A phenylalanine on one helix of the target, an acyl carrier protein from Streptomyces, sits at the centre of the site, ringed by side chains from a 73-residue minibinder. Every structure and binding outcome here is computed, and none is measured.

Target sequence: MEELRLLPEHERRELVETLVVEEFRSALFMTPQDEFPLDTGFLDMGLTSLRLSEVKLSLEKKLECEISTAALFGHPTAGQLIDHLCA

Starting binder: SRKRRAIEAAKRAMLKQDPSLEPVAKRVERALEAPESDNDDDFLFIIFDVLDEVPGVDKSAIMQAAAKALENV

Modelled complex:
């Protein structure tokens, strides 16, 4: 995250958005034709708790930051989570 | 307690969504009586696991209410 904070805000947000969307798409087994909705609750899209835990750990690794369980559940759309991670 | 606030927030959100979810709210309370469930990571995931067993529940709204209750100091 520290290196990402050296980027202009819009570039950092674009990178975070790309990573978040790709992790959820992968966890939901979405095809390239499926558009991922940023405003739909991802807890209601068929994710198991195991899959959600895997997404959390993968994002923490790729973004080099901790994402608390409370932050994850408190921002239950990708758009909200991206906003939180970029704040 | 933070755990109790989260449970109460989840229960309120469940009953607001559908009063027939009261048995589910009781299952959440029972699942969280164990001392090992006091860890934030554990008890939020336990709530989610219980909700995931019930078809047709808007889990995002309920989990958000529970998680937001933990942020108050």
């Amino acid at each position: 995250m520290e290196e990402l904070r050296l980027l202009p805000e819009h570039e950092r947000r674009e990178l975070v958005e790309t990573l978040v969307v790709e992790e959820f798409r992968s966890a939901l087994f979405m095809t390239p034709q499926d558009e991922f909705p940023l405003d739909t609750g991802f807890l209601d899209m068929g994710l198991t708790s195991l899959r959600l835990s895997e997404v959390k750990l993968s994002l923490e690794k790729k973004l080099e930051c901790e994402i608390s369980t409370a932050a994850l559940f408190g921002h239950p759309t990708a758009g909200q989570l991206i906003d939180h991670l970029c704040a | 307690s933070r755990k109790r606030r989260a449970i109460e927030a989840a229960k309120r959100a469940m009953l607001k969504q559908d009063p027939s979810l009261e048995p589910v709210a009781k299952r959440v309370e029972r699942a969280l009586e164990a001392p090992e469930s006091d860890n934030d990571d554990d008890f939020l995931f336990i709530i989610f696991d219980v909700l995931d067993e019930v078809p047709g529940v808007d889990k995002s709204a309920i989990m958000q209410a529970a998680a937001k209750a933990l942020e108050n100091v």

That phenylalanine is the target's F73. At the start it touches L44, F45 and F48 on the binder's third helix, and M63 and A67 on its fourth. Nearby, the binder's K59 and S60 hydrogen-bond to D44 in a target loop. Each design changes the incumbent, the best binder so far, and is compared with it.

## Design 1

Q: Is the E36P version a better binder than the incumbent?

A: Yes, it is predicted to be better, and it becomes the incumbent. Neither residue at this binder loop position keeps contact with the target, although the hydrogen bond to the target's T69 passes from the binder's D41 to D42. Proline may help by stiffening the loop.

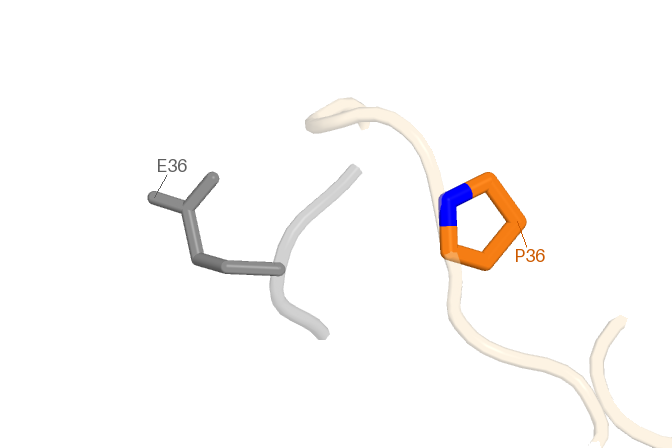
E36P, with no target residue near enough to draw; close-ups show old side chains in gray, new ones in orange and target residues in blue. Dashes in these pictures mark polar contacts in a single prediction; the text follows the consensus of the predictions, so the two can differ.

## Design 2

Q: True or false: the F45M variant binds less tightly than the incumbent.

A: True, it is predicted to bind less tightly. On the binder's third helix, F45 spans the target's S49, L52, S53, T69 and F73. Methionine keeps only S49 and F73, suggesting that a slender chain cannot cover this broad patch as a ring does.

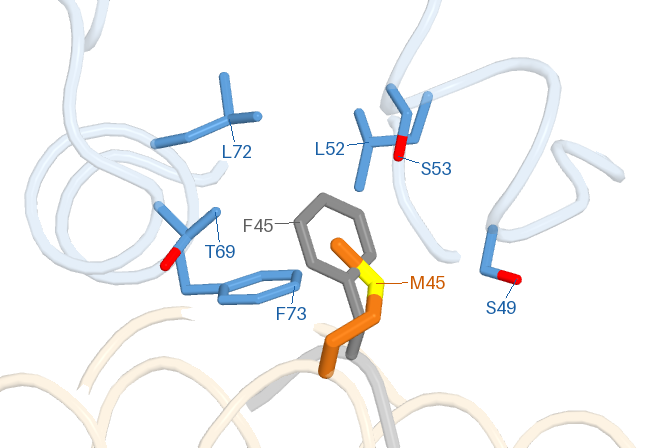
F45M beside the target's S49, L52, S53, T69 and F73.

## Design 3

Q: What is the call on F48I: keep, cut or indifferent?

A: Cut; predicted binding worsens sharply. Isoleucine touches the same target residues as phenylalanine, L43, S49 and F73, but the binder's L44 leaves the target's A70, and its S60 loses a backbone hydrogen bond to the target's D44. The smaller side chain may fill the space poorly and unsettle its neighbours.

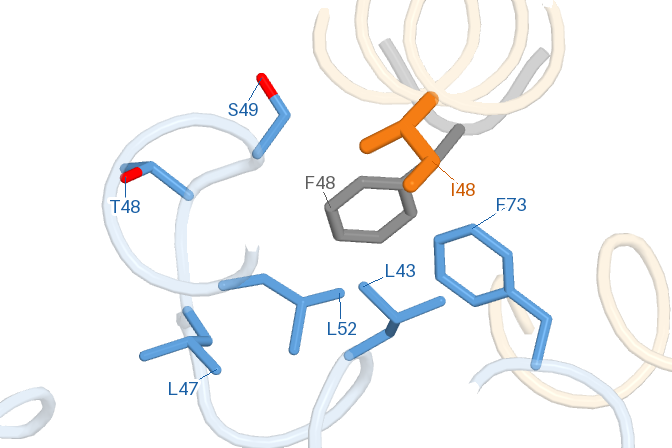
F48I with the target's L43, S49 and F73.

## Design 4

Q: Do S60K and M63W together make the binder stick better?

A: No, they make predicted binding far worse, and no reliable pose emerges. In the incumbent's fourth helix, S60 hydrogen-bonds to the target's D44 and touches P76, while M63 rests on the target's L43 and F73. Both replacements are bulkier, so crowding is plausible, but their effects cannot be separated.

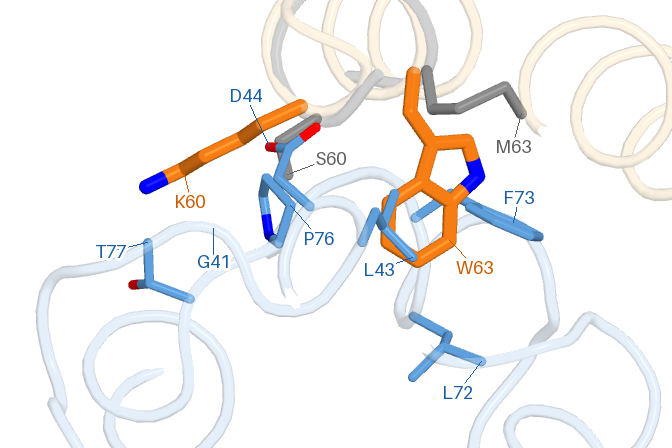
S60K and M63W laid onto the earlier pose, near the target's L43, D44, F73 and P76.

## Design 5

Q: Would the S60R variant bind less well than the incumbent?

A: Yes, less well, by prediction. Arginine still touches the target's P76 but loses serine's hydrogen bonds to D44, and the binder's K59 lets go of the target's L43 and D44. Despite the attractive charge, arginine seems too large to sit close against this loop.

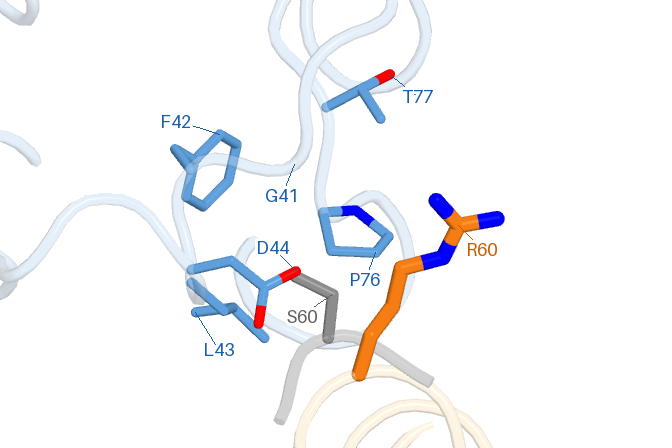
S60R near the target's L43, D44 and P76.

## Design 6

Q: Is the binder better with D41W?

A: No, it is predicted to be poorer. On the binder's third helix, D41 only grazes the target's T69 and A70, whereas tryptophan settles against T69. The contacts do not explain the loss, though this edge position may prefer a polar side chain.

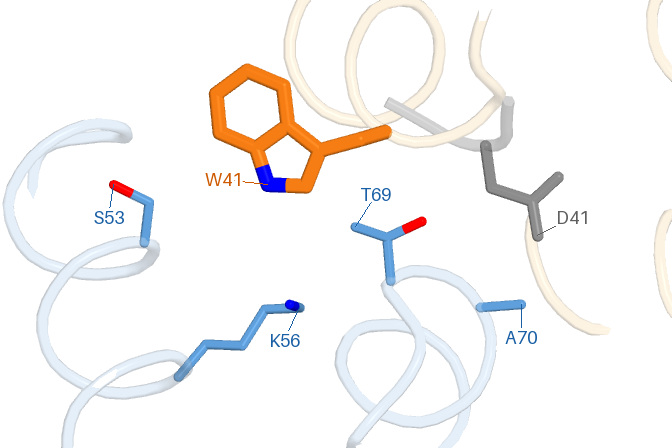
D41W beside the target's T69 and A70.

## Design 7

Q: True or false: K59V with M63Q loosens the binder's hold.

A: True, the modelled hold is looser. Valine keeps lysine's contact with the target's L43 and its backbone hydrogen bond to D44, but no longer lies against D44. Glutamine, like methionine, touches the target's L43 and F73, but brings a polar amide to a greasy patch. Either change could be responsible.

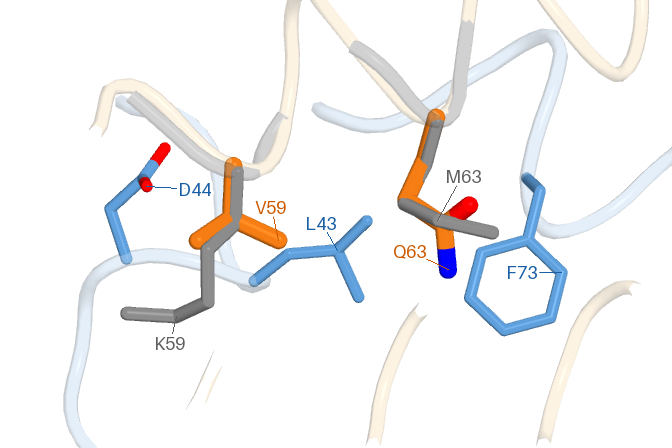
K59V and M63Q with the target's L43, D44 and F73.

## Design 8

Q: Keep, cut or indifferent on L44I?

A: Cut; computed binding falls steeply. The binder's L44 reaches the target's T69, A70 and F73, while isoleucine reaches only F73. The two are equal in size, so shape probably matters: isoleucine branches closer to the backbone.

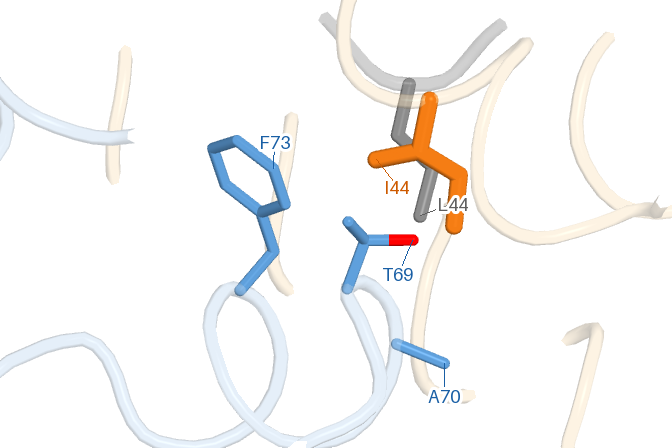
L44I facing the target's T69, A70 and F73.

## Design 9

Q: Does the pair D52N and D58R help the binder stick?

A: Yes, it improves predicted binding, and both changes join the incumbent. On the binder's third helix, D52 hardly meets the target's L47, whereas asparagine can donate a hydrogen bond to the L47 backbone, and does. In a binder loop, D58 lies near the target's D44, acid against acid; arginine removes that repulsion while only brushing D44. Both look helpful, but neither is tested alone.

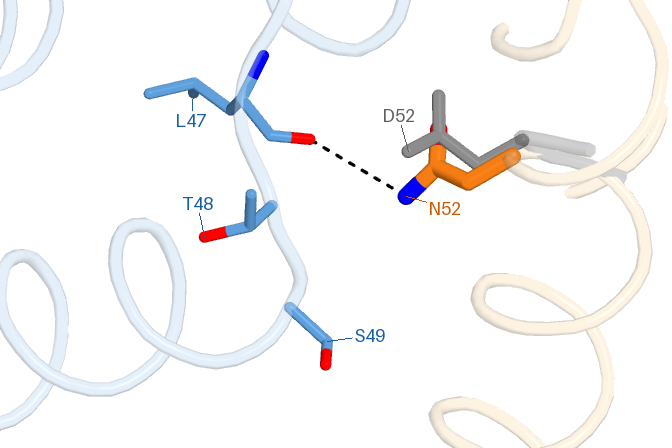
D52N near the target's L47, T48 and S49.

## Design 10

Q: Would a variant with F45L and S60E bind less well than the incumbent?

A: Yes, it is expected to bind less well. Leucine keeps the target's T69 and F73 but gives up S49, L52 and S53. Glutamate loses serine's side-chain hydrogen bond to the target's D44 and puts a like charge beside it. Either could outweigh the new salt bridge from the binder's K59 to that aspartate.

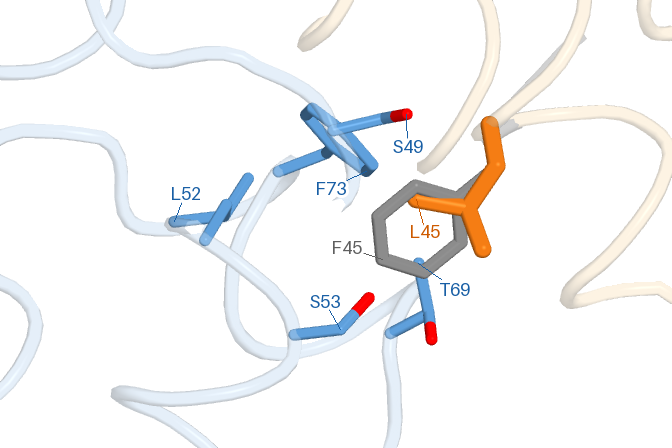
F45L with the target's S49, L52, S53, T69 and F73.

## Design 11

Q: Does K59N make a better binder than the incumbent?

A: No, it makes a far poorer one by prediction, with no dependable pose. The binder's K59 lies against the target's L43 and hydrogen-bonds to D44 through the backbone. Asparagine lacks both the long carbon chain and the positive charge, either of which may help seat the fourth helix.

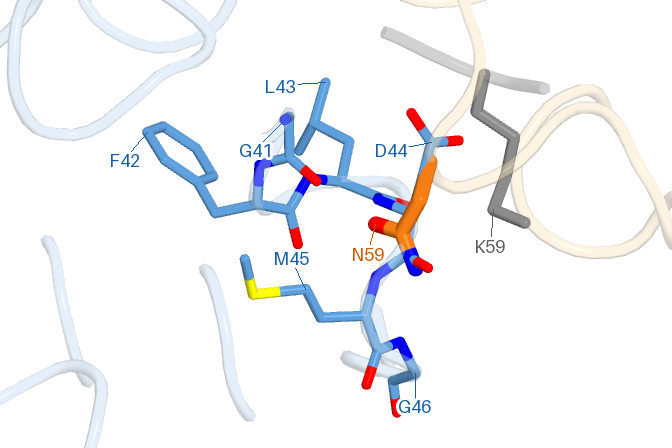
K59N laid onto the earlier pose, near the target's L43 and D44.

## Design 12

Q: True or false: F45L plus F48L binds less tightly than the incumbent.

A: True, much less tightly in the model. Of the patch that F45 covers, leucine retains only the target's T69. The binder's L48 keeps the target's S49 and F73 but loses L43 and L52, and the hydrogen bond from the binder's N52 to the target's L47 disappears. Two leucines apparently cannot cover the surface of two rings.

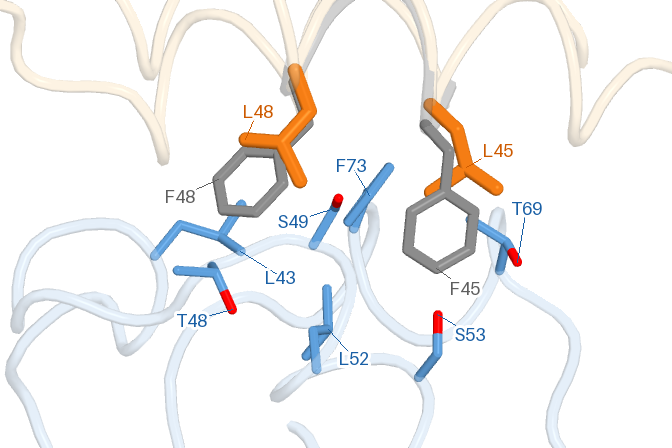
F45L and F48L with the target's L43, S49, L52, T69 and F73.

## Design 13

Q: What about D41E: keep, cut or indifferent?

A: Indifferent; predicted binding is flat, so D41 stays. Glutamate still touches the target's T69, but trades aspartate's hydrogen bond there for a salt bridge to the target's K56. The exchange appears to be about even.

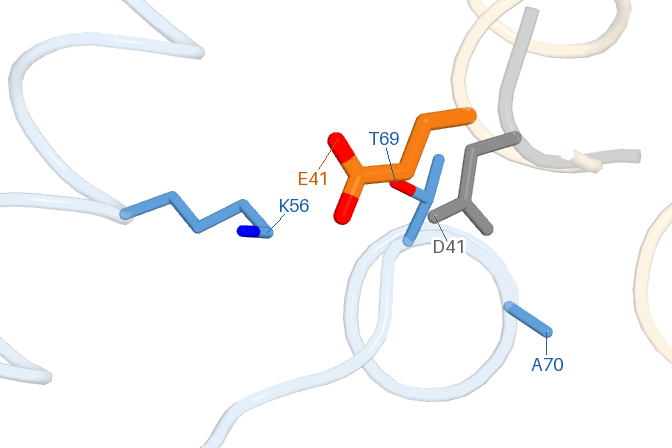
D41E near the target's K56 and T69.

## Design 14

Q: Does E71Q make the binder stick better?

A: No, computed binding stays roughly where it is, and the change is not kept. Late in the binder's fourth helix, E71 has no lasting target contact. Glutamine touches the target's A70, but this peripheral contact seems to add little.

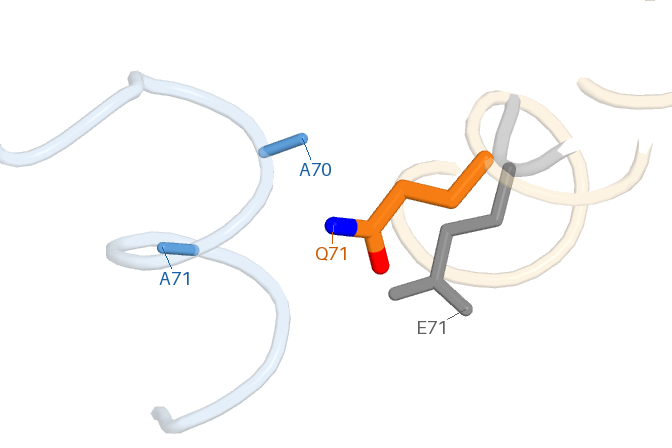
E71Q beside the target's A70 and A71.

## Design 15

Q: Would A67W leave the binder holding less well than the incumbent?

A: Yes, far less well, by prediction. The binder's A67 sits against the target's A70 and F73. Tryptophan keeps both, adds G74 and hydrogen-bonds to the A70 backbone. However, the binder's L44 loses the target's T69, and F45 loses S53, suggesting that the large ring pushes the third helix out of place.

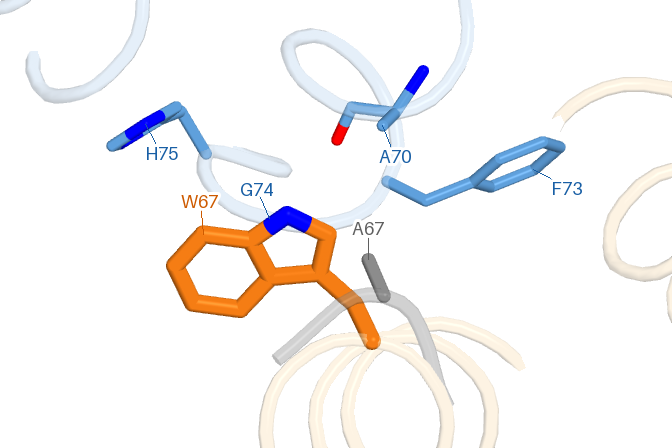
A67W with the target's A70, F73 and G74.

## Design 16

Q: Is the D40I version a better binder than the incumbent?

A: Yes, it is predicted to be better, and it is kept. Neither residue at this third-helix position stays in contact with the target. Elsewhere, the binder's S60 gains contact with the target's G41 and a hydrogen bond to the L43 backbone, while D41 loses its hydrogen bond to the target's T69 and A67 leaves A70. The benefit is presumably indirect, and its cause is unclear.

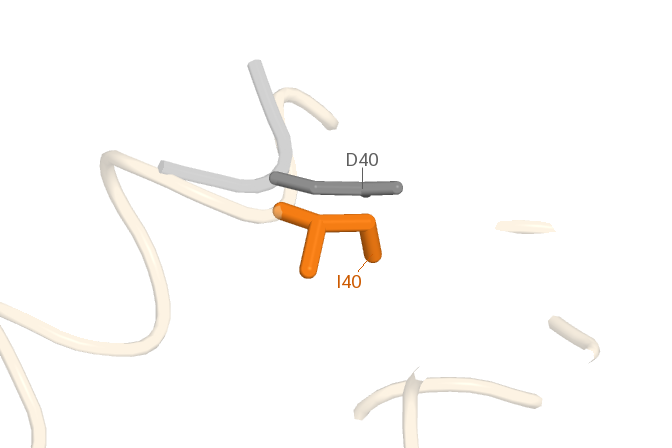
D40I, with no target residue close enough to draw.

## What the target wants

The best design carries E36P, D40I, D52N and D58R. It is predicted to bind far better than the starting binder, with a confidently modelled interface.

Final binder: SRKRRAIEAAKRAMLKQDPSLEPVAKRVERALEAPPSDNIDDFLFIIFDVLNEVPGVRKSAIMQAAAKALENV

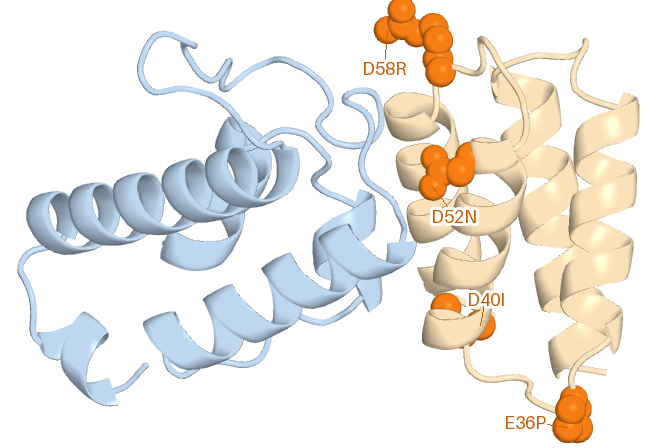
The final complex, with the target in pale blue, the binder in pale orange and side chains that differ from the start as orange spheres.

The predictions favor a closely fitted hydrophobic core around the target's F73 and L43: leucine at binder position 44, phenylalanines at 45 and 48, and a small residue at 67. Methionine at 63 belongs to this core too, though it is only ever changed alongside another residue. Against the target's D44 loop, they favor the binder's long K59 and small, hydrogen-bonding S60.

At the rim, the predictions favor asparagine at binder position 52 together with arginine at 58, offering a donor to the target's L47 backbone and removing an acid near its D44. Binder position 41 accepts either acid, and the contact-free positions 36 and 40 do better with proline and isoleucine. The changes to avoid are replacing the rings with smaller side chains, isoleucine at 44, shortening K59, and adding bulk at 41, 60 or 67 on the scale of tryptophan or arginine, even when it brings new contacts.